# Substitutions in a nanobody against a LytTR domain

The target is a LytTR family DNA-binding domain protein from Paenibacillus. Its binding site combines hydrophobic strand residues with acidic and basic side chains, and extends onto neighbouring loops and helices.

Target sequence: MILTCVKIHDRDGSDSDFVEISLYDVNYIDLWQPTKSRECCPAYHTSTGSYIGLRTLKDISKAYAKYGFKSYDRSTVINENMIKQTETDDRGSKVFFDDGSFVRIRTKL

Starting nanobody sequence: QLQLVESGGGLVQAGGSMRLSCAASRNITDYLMGWHRQAPGKQRELVAKILQGYFFYADSVKGRFTISRDNTKNTVYLQMNSLKVEDTAVYYCAAKNAFTVEDYWGQGTQVTVSS

Predicted complex (target, then binder):
Amino acid sequence: MILTCVKIHDRDGSDSDFVEISLYDVNYIDLWQPTKSRECCPAYHTSTGSYIGLRTLKDISKAYAKYGFKSYDRSTVINENMIKQTETDDRGSKVFFDDGSFVRIRTKL
Amino acid sequence: QLQLVESGGGLVQAGGSMRLSCAASRNITDYLMGWHRQAPGKQRELVAKILQGYFFYADSVKGRFTISRDNTKNTVYLQMNSLKVEDTAVYYCAAKNAFTVEDYWGQGTQVTVSS
């Protein structure tokens, strides 16, 4: 599953700011708010970078459930195929991925 | 199938302005929309593209051209200001589905800039 996205970081204003990513490389999707915007965008996080995509987290979690994506809280959709381990504490859980990155969710697992 | 129809082309004097429109046959919210142009004897080149509120412009048109879209009208625009003779070309509307990467092209509209 290939998606057309825009880089969040390291944009140079060139055509290379627009990229195609594989859904299978995505660890998790959350919300990112551009500095001068009141609206949040879905952000796709991979080992190679983070990317802005289309639609809403609600639509994303529904459309990608068949690919192993699940809503873990109101602002986070996780690719369950990419989870390495989880750690739970007083504030919720950290979900770790194979690339050493993690996302914090409010749900205690 | 997505159909794209360009309009707004014609003859304009150098320094003038022109607005192109591209009407789509269905909703374009999920599409990377763009304008390309082809001058006689040259290869087609990307002029501008837009995905949501993120856009790109070729260096040759930066500051003079503005791409925009109106998803409620299924329409993409190219506002062209400070036109130069070098902008003379057939301008094509293009769409790429962000989820299937299928490409769609209009038939083009001629823009002629006279000195």

None of these binders has been made or assayed, so all structures and outcomes are predictions. Numbering is sequential along each chain and follows no antibody scheme. Each variant is built from and compared with the reference, the best design so far, and substitutions carry forward only where stated.

## Tyrosine 54 to tryptophan and phenylalanine 99 to leucine

It would seem that tyrosine 54 to tryptophan with phenylalanine 99 to leucine leaves predicted affinity much lower. In the reference, Tyr54 in CDR2 rests on target Val6 and Ile52, and Phe99 in CDR3 on target Leu3, Leu54 and Arg55. The variant has no reliable bound structure, and neither substitution can be blamed alone.

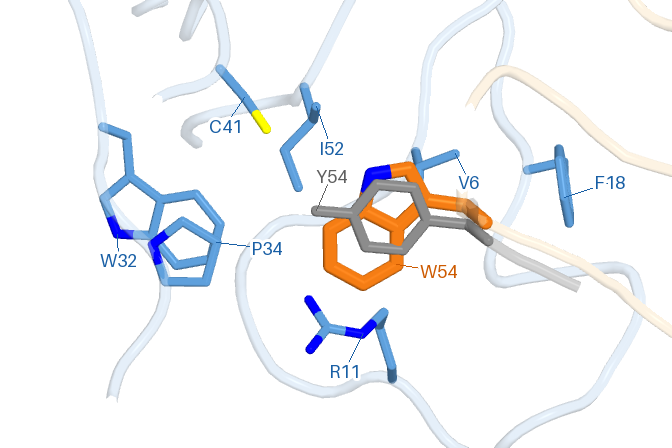
Tyrosine 54 to tryptophan near target Val6 and Ile52, with the old side chain gray, the new one orange and target residues blue. Each close-up shows one of several predicted models, with close polar atoms joined by dashes; the text goes by what most predictions agree on, which may be fewer bonds.

## Aspartate 30 to lysine

The expectation is that aspartate 30 to lysine greatly weakens binding. Asp30 in CDR1 forms a salt bridge with target Arg55. Lysine probably turns that attraction into repulsion, and the variant cannot be placed with confidence.

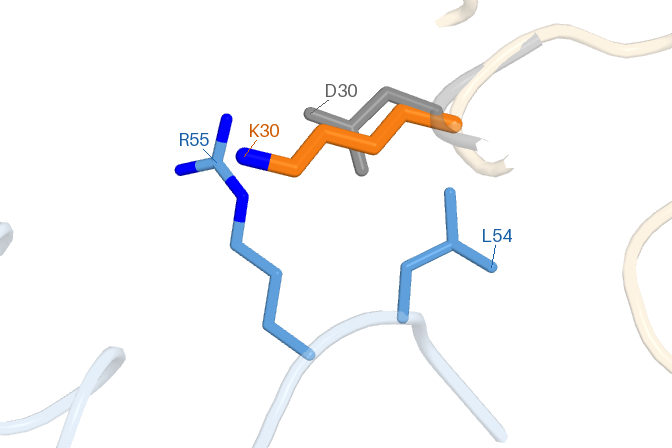
Aspartate 30 to lysine, overlaid on the reference pose beside target Leu54 and Arg55.

## Glutamine 52 to alanine

Changing glutamine 52 to alanine should make predicted binding much tighter. Gln52 in CDR2 lies against target Leu54, which alanine only grazes. Less contact is no explanation in itself, but a polar amide may be costly beside a hydrophobic side chain. This variant becomes the reference.

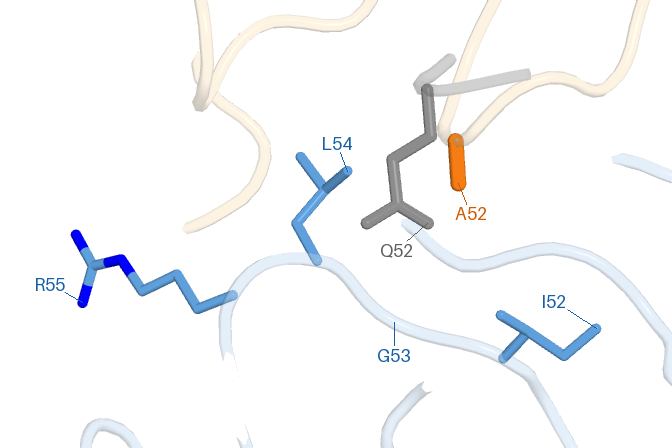
Glutamine 52 to alanine near target Ile52 and Leu54.

## Lysine 96 to tyrosine

With lysine 96 changed to tyrosine, computed affinity goes down sharply. Lys96 in CDR3 pairs with target Glu20. No dependable complex emerges for the variant, plausibly because a neutral ring cannot replace the salt bridge.

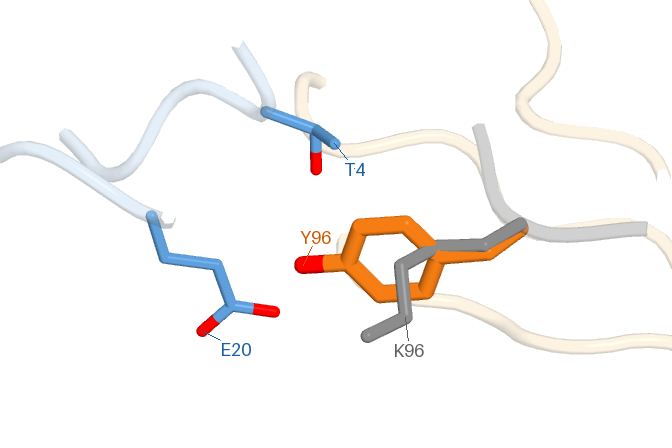
Lysine 96 to tyrosine, overlaid on the reference pose beside target Thr4 and Glu20.

## Phenylalanine 99 to tyrosine

The expected effect of phenylalanine 99 to tyrosine is that binding gets much weaker. Tyrosine keeps contact with target Leu3 and Arg55, adds target Met1, and trades packing against target Leu54 for a hydrogen bond to its backbone. That bond may not repay the cost of taking a hydroxyl out of water.

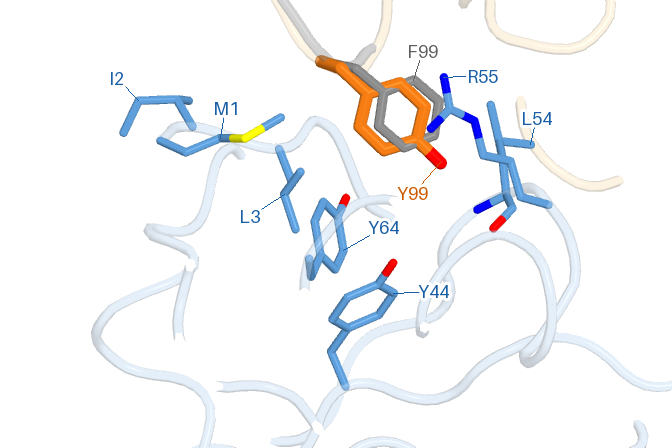
Phenylalanine 99 to tyrosine among target Met1, Leu3, Leu54 and Arg55.

## Threonine 29 to asparagine

The prediction for threonine 29 to asparagine is improved binding. Either residue at this CDR1 position only brushes target Leu54, so the contacts do not explain the gain. Asn29 joins Ala52 in the reference.

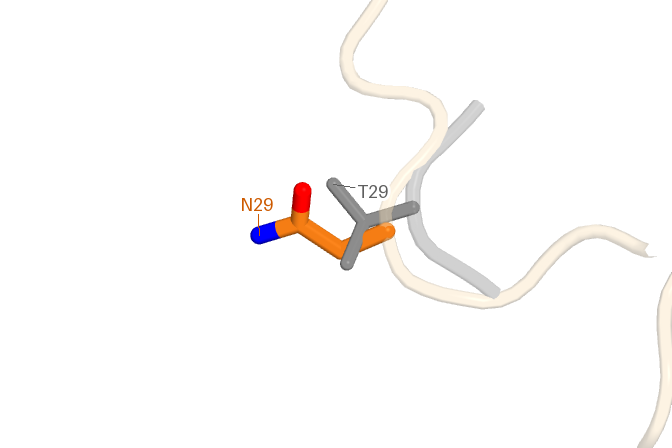
Threonine 29 to asparagine, with no target residue close enough to draw.

## Leucine 51 to isoleucine and tyrosine 54 to lysine

It appears that leucine 51 to isoleucine with tyrosine 54 to lysine leaves modelled affinity far lower. Leu51 in CDR2 nestles among target Thr4, Cys5, Val6, Phe18 and Leu54, while Tyr54 meets target Val6, Arg11 and Ile52. The variant's placement is uncertain. Altered branching could spoil the fit, or lysine could repel target Arg11, but the effects cannot be separated.

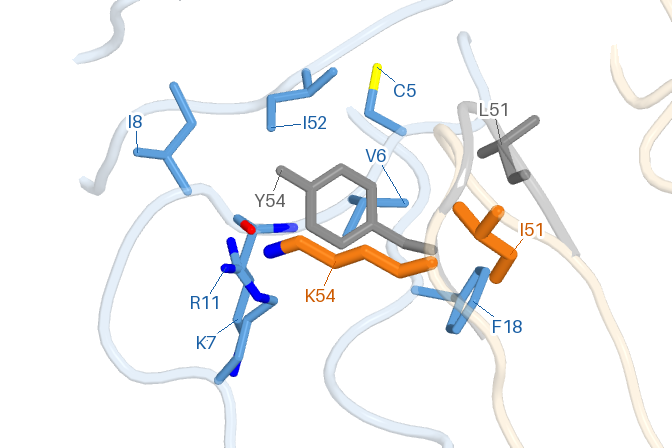
Leucine 51 to isoleucine and tyrosine 54 to lysine, overlaid on the reference pose near target Val6, Arg11 and Phe18.

## Lysine 96 to arginine

The expectation is that lysine 96 to arginine leaves binding about unchanged. Arginine preserves the salt bridge to target Glu20. Together with the tyrosine result, this suggests that positive charge matters more here than exact shape. The reference keeps lysine.

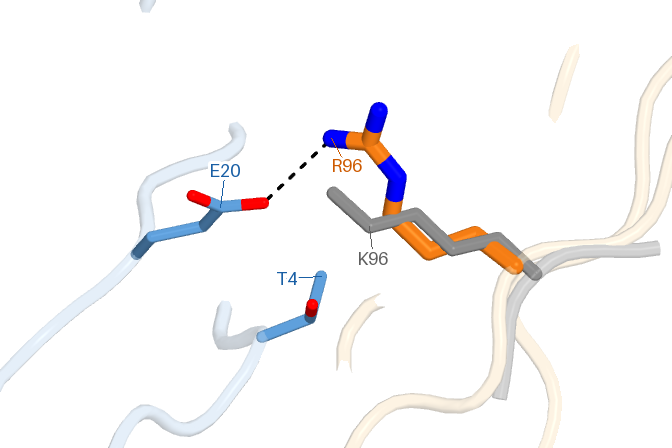
Lysine 96 to arginine beside target Thr4 and Glu20.

## Phenylalanine 56 to asparagine

Changing phenylalanine 56 to asparagine should make modelled binding far weaker. Phe56 in CDR2 covers target Ser14, Asp15 and Phe18. The variant finds no convincing binding mode, probably because a small amide cannot replace the ring's broad surface.

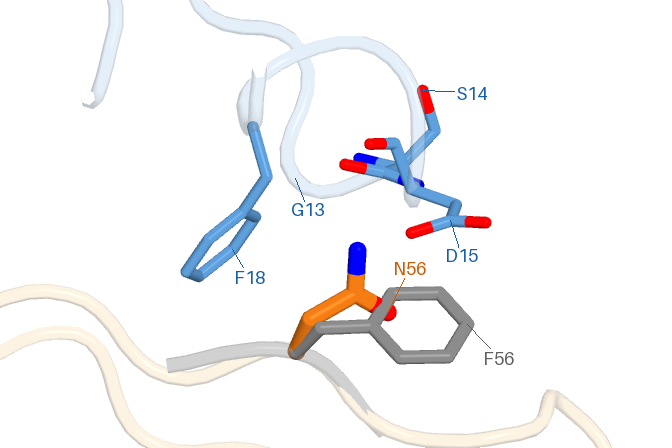
Phenylalanine 56 to asparagine, overlaid on the reference pose near target Ser14, Asp15 and Phe18.

## Phenylalanine 56 to aspartate

With phenylalanine 56 changed to aspartate, predicted affinity drops steeply. Again no reliable complex results. The same ring is lost, and the new negative charge may also repel target Asp15.

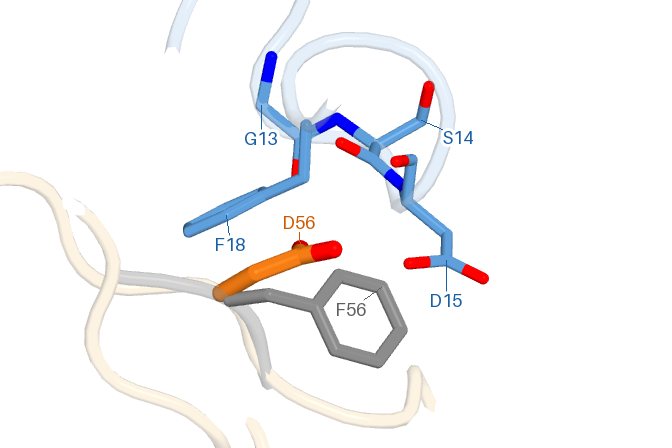
Phenylalanine 56 to aspartate, overlaid on the reference pose near target Ser14, Asp15 and Phe18.

## Aspartate 30 to tyrosine

The computed effect of aspartate 30 to tyrosine is much weaker binding. Tyrosine still lies against target Arg55 and adds a hydrogen bond to target Asp59, while binder Phe99 gains contact with target Tyr64. The salt bridge is gone, however, and as with lysine, losing the negative charge seems decisive.

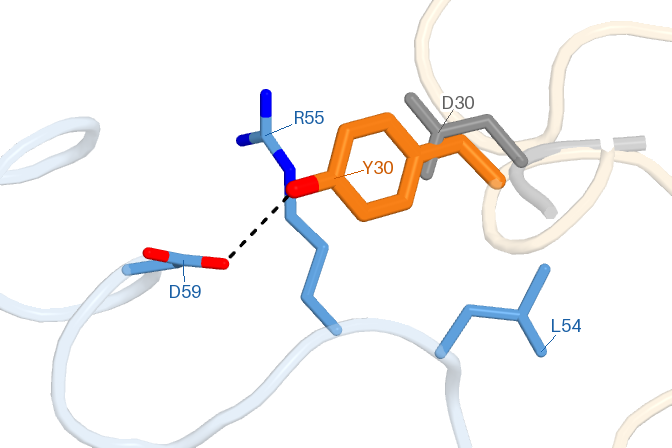
Aspartate 30 to tyrosine beside target Arg55 and Asp59.

## Tyrosine 54 to phenylalanine

The prediction for tyrosine 54 to phenylalanine is that binding is essentially unaffected. The ring retains target Val6, Arg11 and Ile52 as neighbours and also reaches target Trp32. The hydroxyl therefore appears dispensable in this setting. Tyrosine stays in the reference.

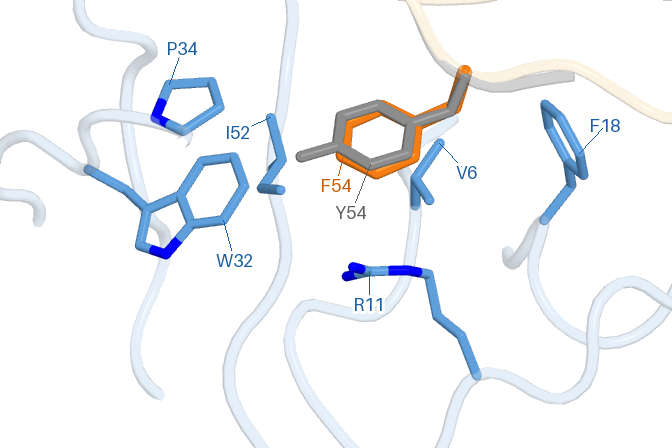
Tyrosine 54 to phenylalanine among target Val6, Arg11, Trp32 and Ile52.

## Phenylalanine 56 to isoleucine and phenylalanine 99 to serine

It would seem that phenylalanine 56 to isoleucine with phenylalanine 99 to serine leaves computed affinity much lower. One ring is withdrawn from target Ser14, Asp15 and Phe18, the other from target Met1, Leu3, Leu54 and Arg55. Either loss could explain why the bound structure becomes uncertain.

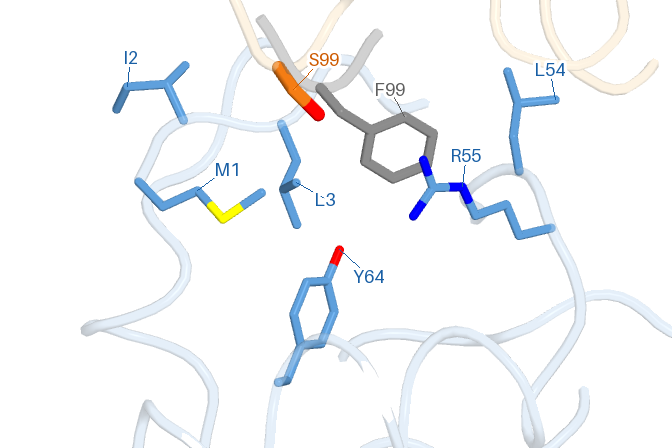
Phenylalanine 99 to serine, overlaid on the reference pose near target Leu3, Leu54 and Arg55.

## Phenylalanine 55 to alanine and phenylalanine 99 to tyrosine

The expectation is that phenylalanine 55 to alanine with phenylalanine 99 to tyrosine weakens binding. Position 55 in CDR2 only skims target Phe18 with either side chain, whereas Tyr99 gives up packing against target Leu54. Tyrosine is the likelier cause, since it is also unfavorable alone.

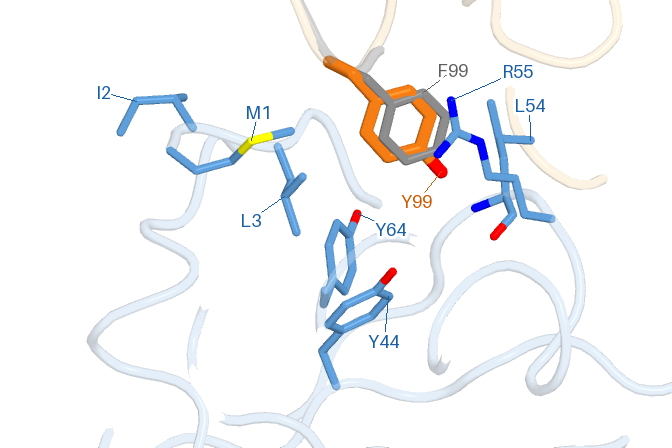
Phenylalanine 99 to tyrosine near target Met1, Leu3, Leu54 and Arg55.

## Alanine 52 to methionine and tyrosine 54 to glycine

Changing alanine 52 to methionine and tyrosine 54 to glycine should make predicted binding much weaker. Ala52 lightly touches target Ile52 and Leu54, where methionine may be crowded. Glycine removes the ring that meets target Val6, Arg11 and Ile52, and may loosen the loop. The variant has no trustworthy pose, and either substitution could be responsible.

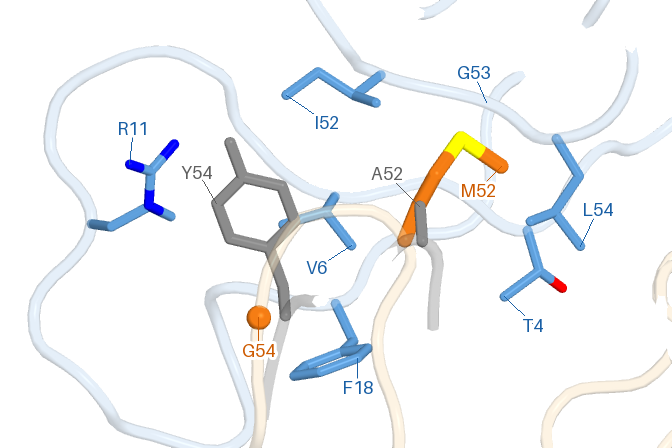
Alanine 52 to methionine and tyrosine 54 to glycine, overlaid on the reference pose near target Val6, Ile52 and Leu54.

## Glycine 53 to tyrosine and phenylalanine 55 to alanine

With glycine 53 changed to tyrosine and phenylalanine 55 to alanine, modelled affinity goes up. Gly53 in CDR2 has no consistent partner, but Tyr53 hydrogen-bonds to target Arg11 and lies against target Pro34, Cys41 and Ile52. Binder Tyr54 leaves target Ile52 for target Phe18 and Asp17, hydrogen-bonding to the latter. Position 55 still only grazes target Phe18. The added ring plausibly drives the gain, although neither substitution is tested alone. Both enter the reference.

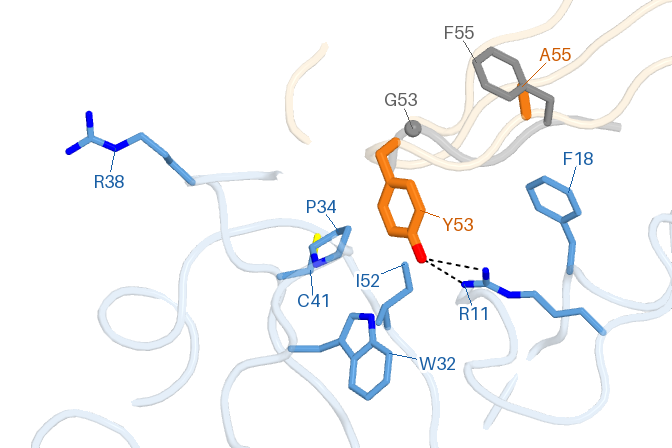
Glycine 53 to tyrosine and phenylalanine 55 to alanine near target Arg11, Phe18, Pro34, Cys41 and Ile52.

## Phenylalanine 99 to aspartate

The expected effect of phenylalanine 99 to aspartate is that binding gets weaker. Aspartate forms a salt bridge with target Arg55 but loses the ring's packing against that residue and target Met1, Leu3 and Leu54. Elsewhere, binder Leu51 gains contact with target Ile52, and binder Asp30 sits near the like charge of target Asp59. The new ion pair apparently cannot replace the hydrophobic contact.

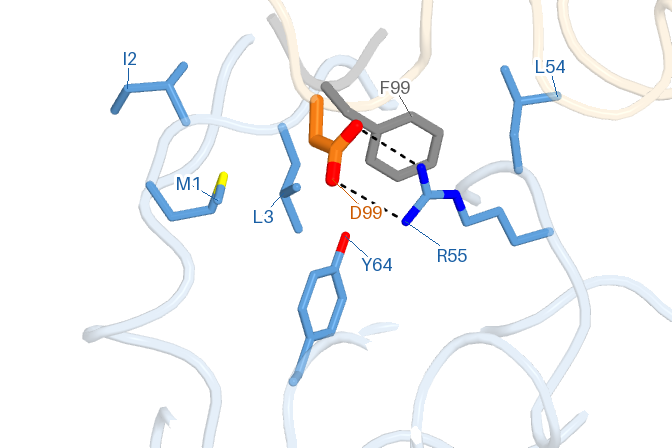
Phenylalanine 99 to aspartate among target Met1, Leu3, Leu54 and Arg55.

## Lysine 49 to methionine

The prediction for lysine 49 to methionine is far poorer binding. Lys49 in CDR2 forms a salt bridge with target Asp15 and leans on target Phe18. Methionine is similar in size but yields no well-defined complex, which points to the charge as the important feature.

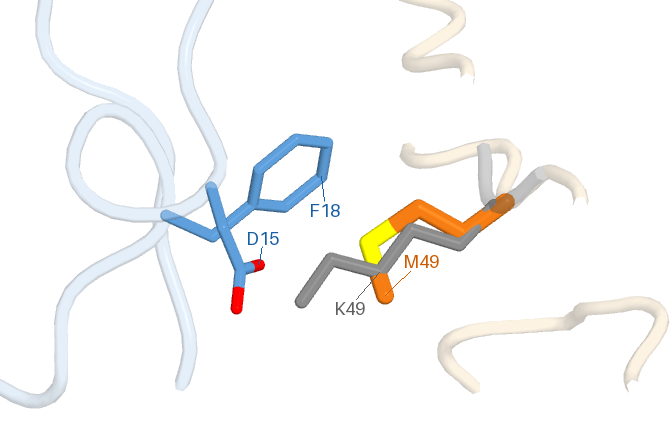
Lysine 49 to methionine, overlaid on the reference pose beside target Asp15 and Phe18.

## The resulting design

The best design carries threonine 29 to asparagine, glutamine 52 to alanine, glycine 53 to tyrosine and phenylalanine 55 to alanine. It is predicted to bind far better than the start, and its interface is modelled with confidence.

Final sequence: QLQLVESGGGLVQAGGSMRLSCAASRNINDYLMGWHRQAPGKQRELVAKILAYYAFYADSVKGRFTISRDNTKNTVYLQMNSLKVEDTAVYYCAAKNAFTVEDYWGQGTQVTVSS

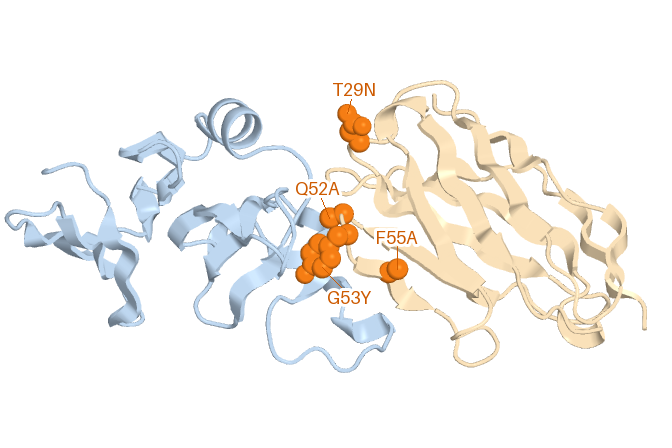
The whole final complex, with the target pale blue, the binder pale orange and side chains that differ from the start as orange spheres.

## What the target asks of a binder

The predictions favor three charge pairs: binder Asp30 with target Arg55, Lys49 with target Asp15, and lysine or arginine at 96 with target Glu20. They also favor hydrophobic cover, with binder Leu32, Leu51 and Phe56 around target Phe18, and Phe99 against target Leu3 and Leu54. Binder Ala98, never varied, adds a backbone hydrogen bond to target Thr4.

In CDR2, the preferred pattern is a small residue at 52, an aromatic ring at 54 (tyrosine or, where tested, phenylalanine), and Tyr53 together with Ala55. Asparagine is favored at 29 for reasons the contacts do not reveal.

The predictions argue against neutralizing or reversing the paired charges, and against making Phe56 or Phe99 more polar. At binder positions 30 and 99, even a new hydrogen bond or salt bridge does not appear to compensate for the interaction it displaces.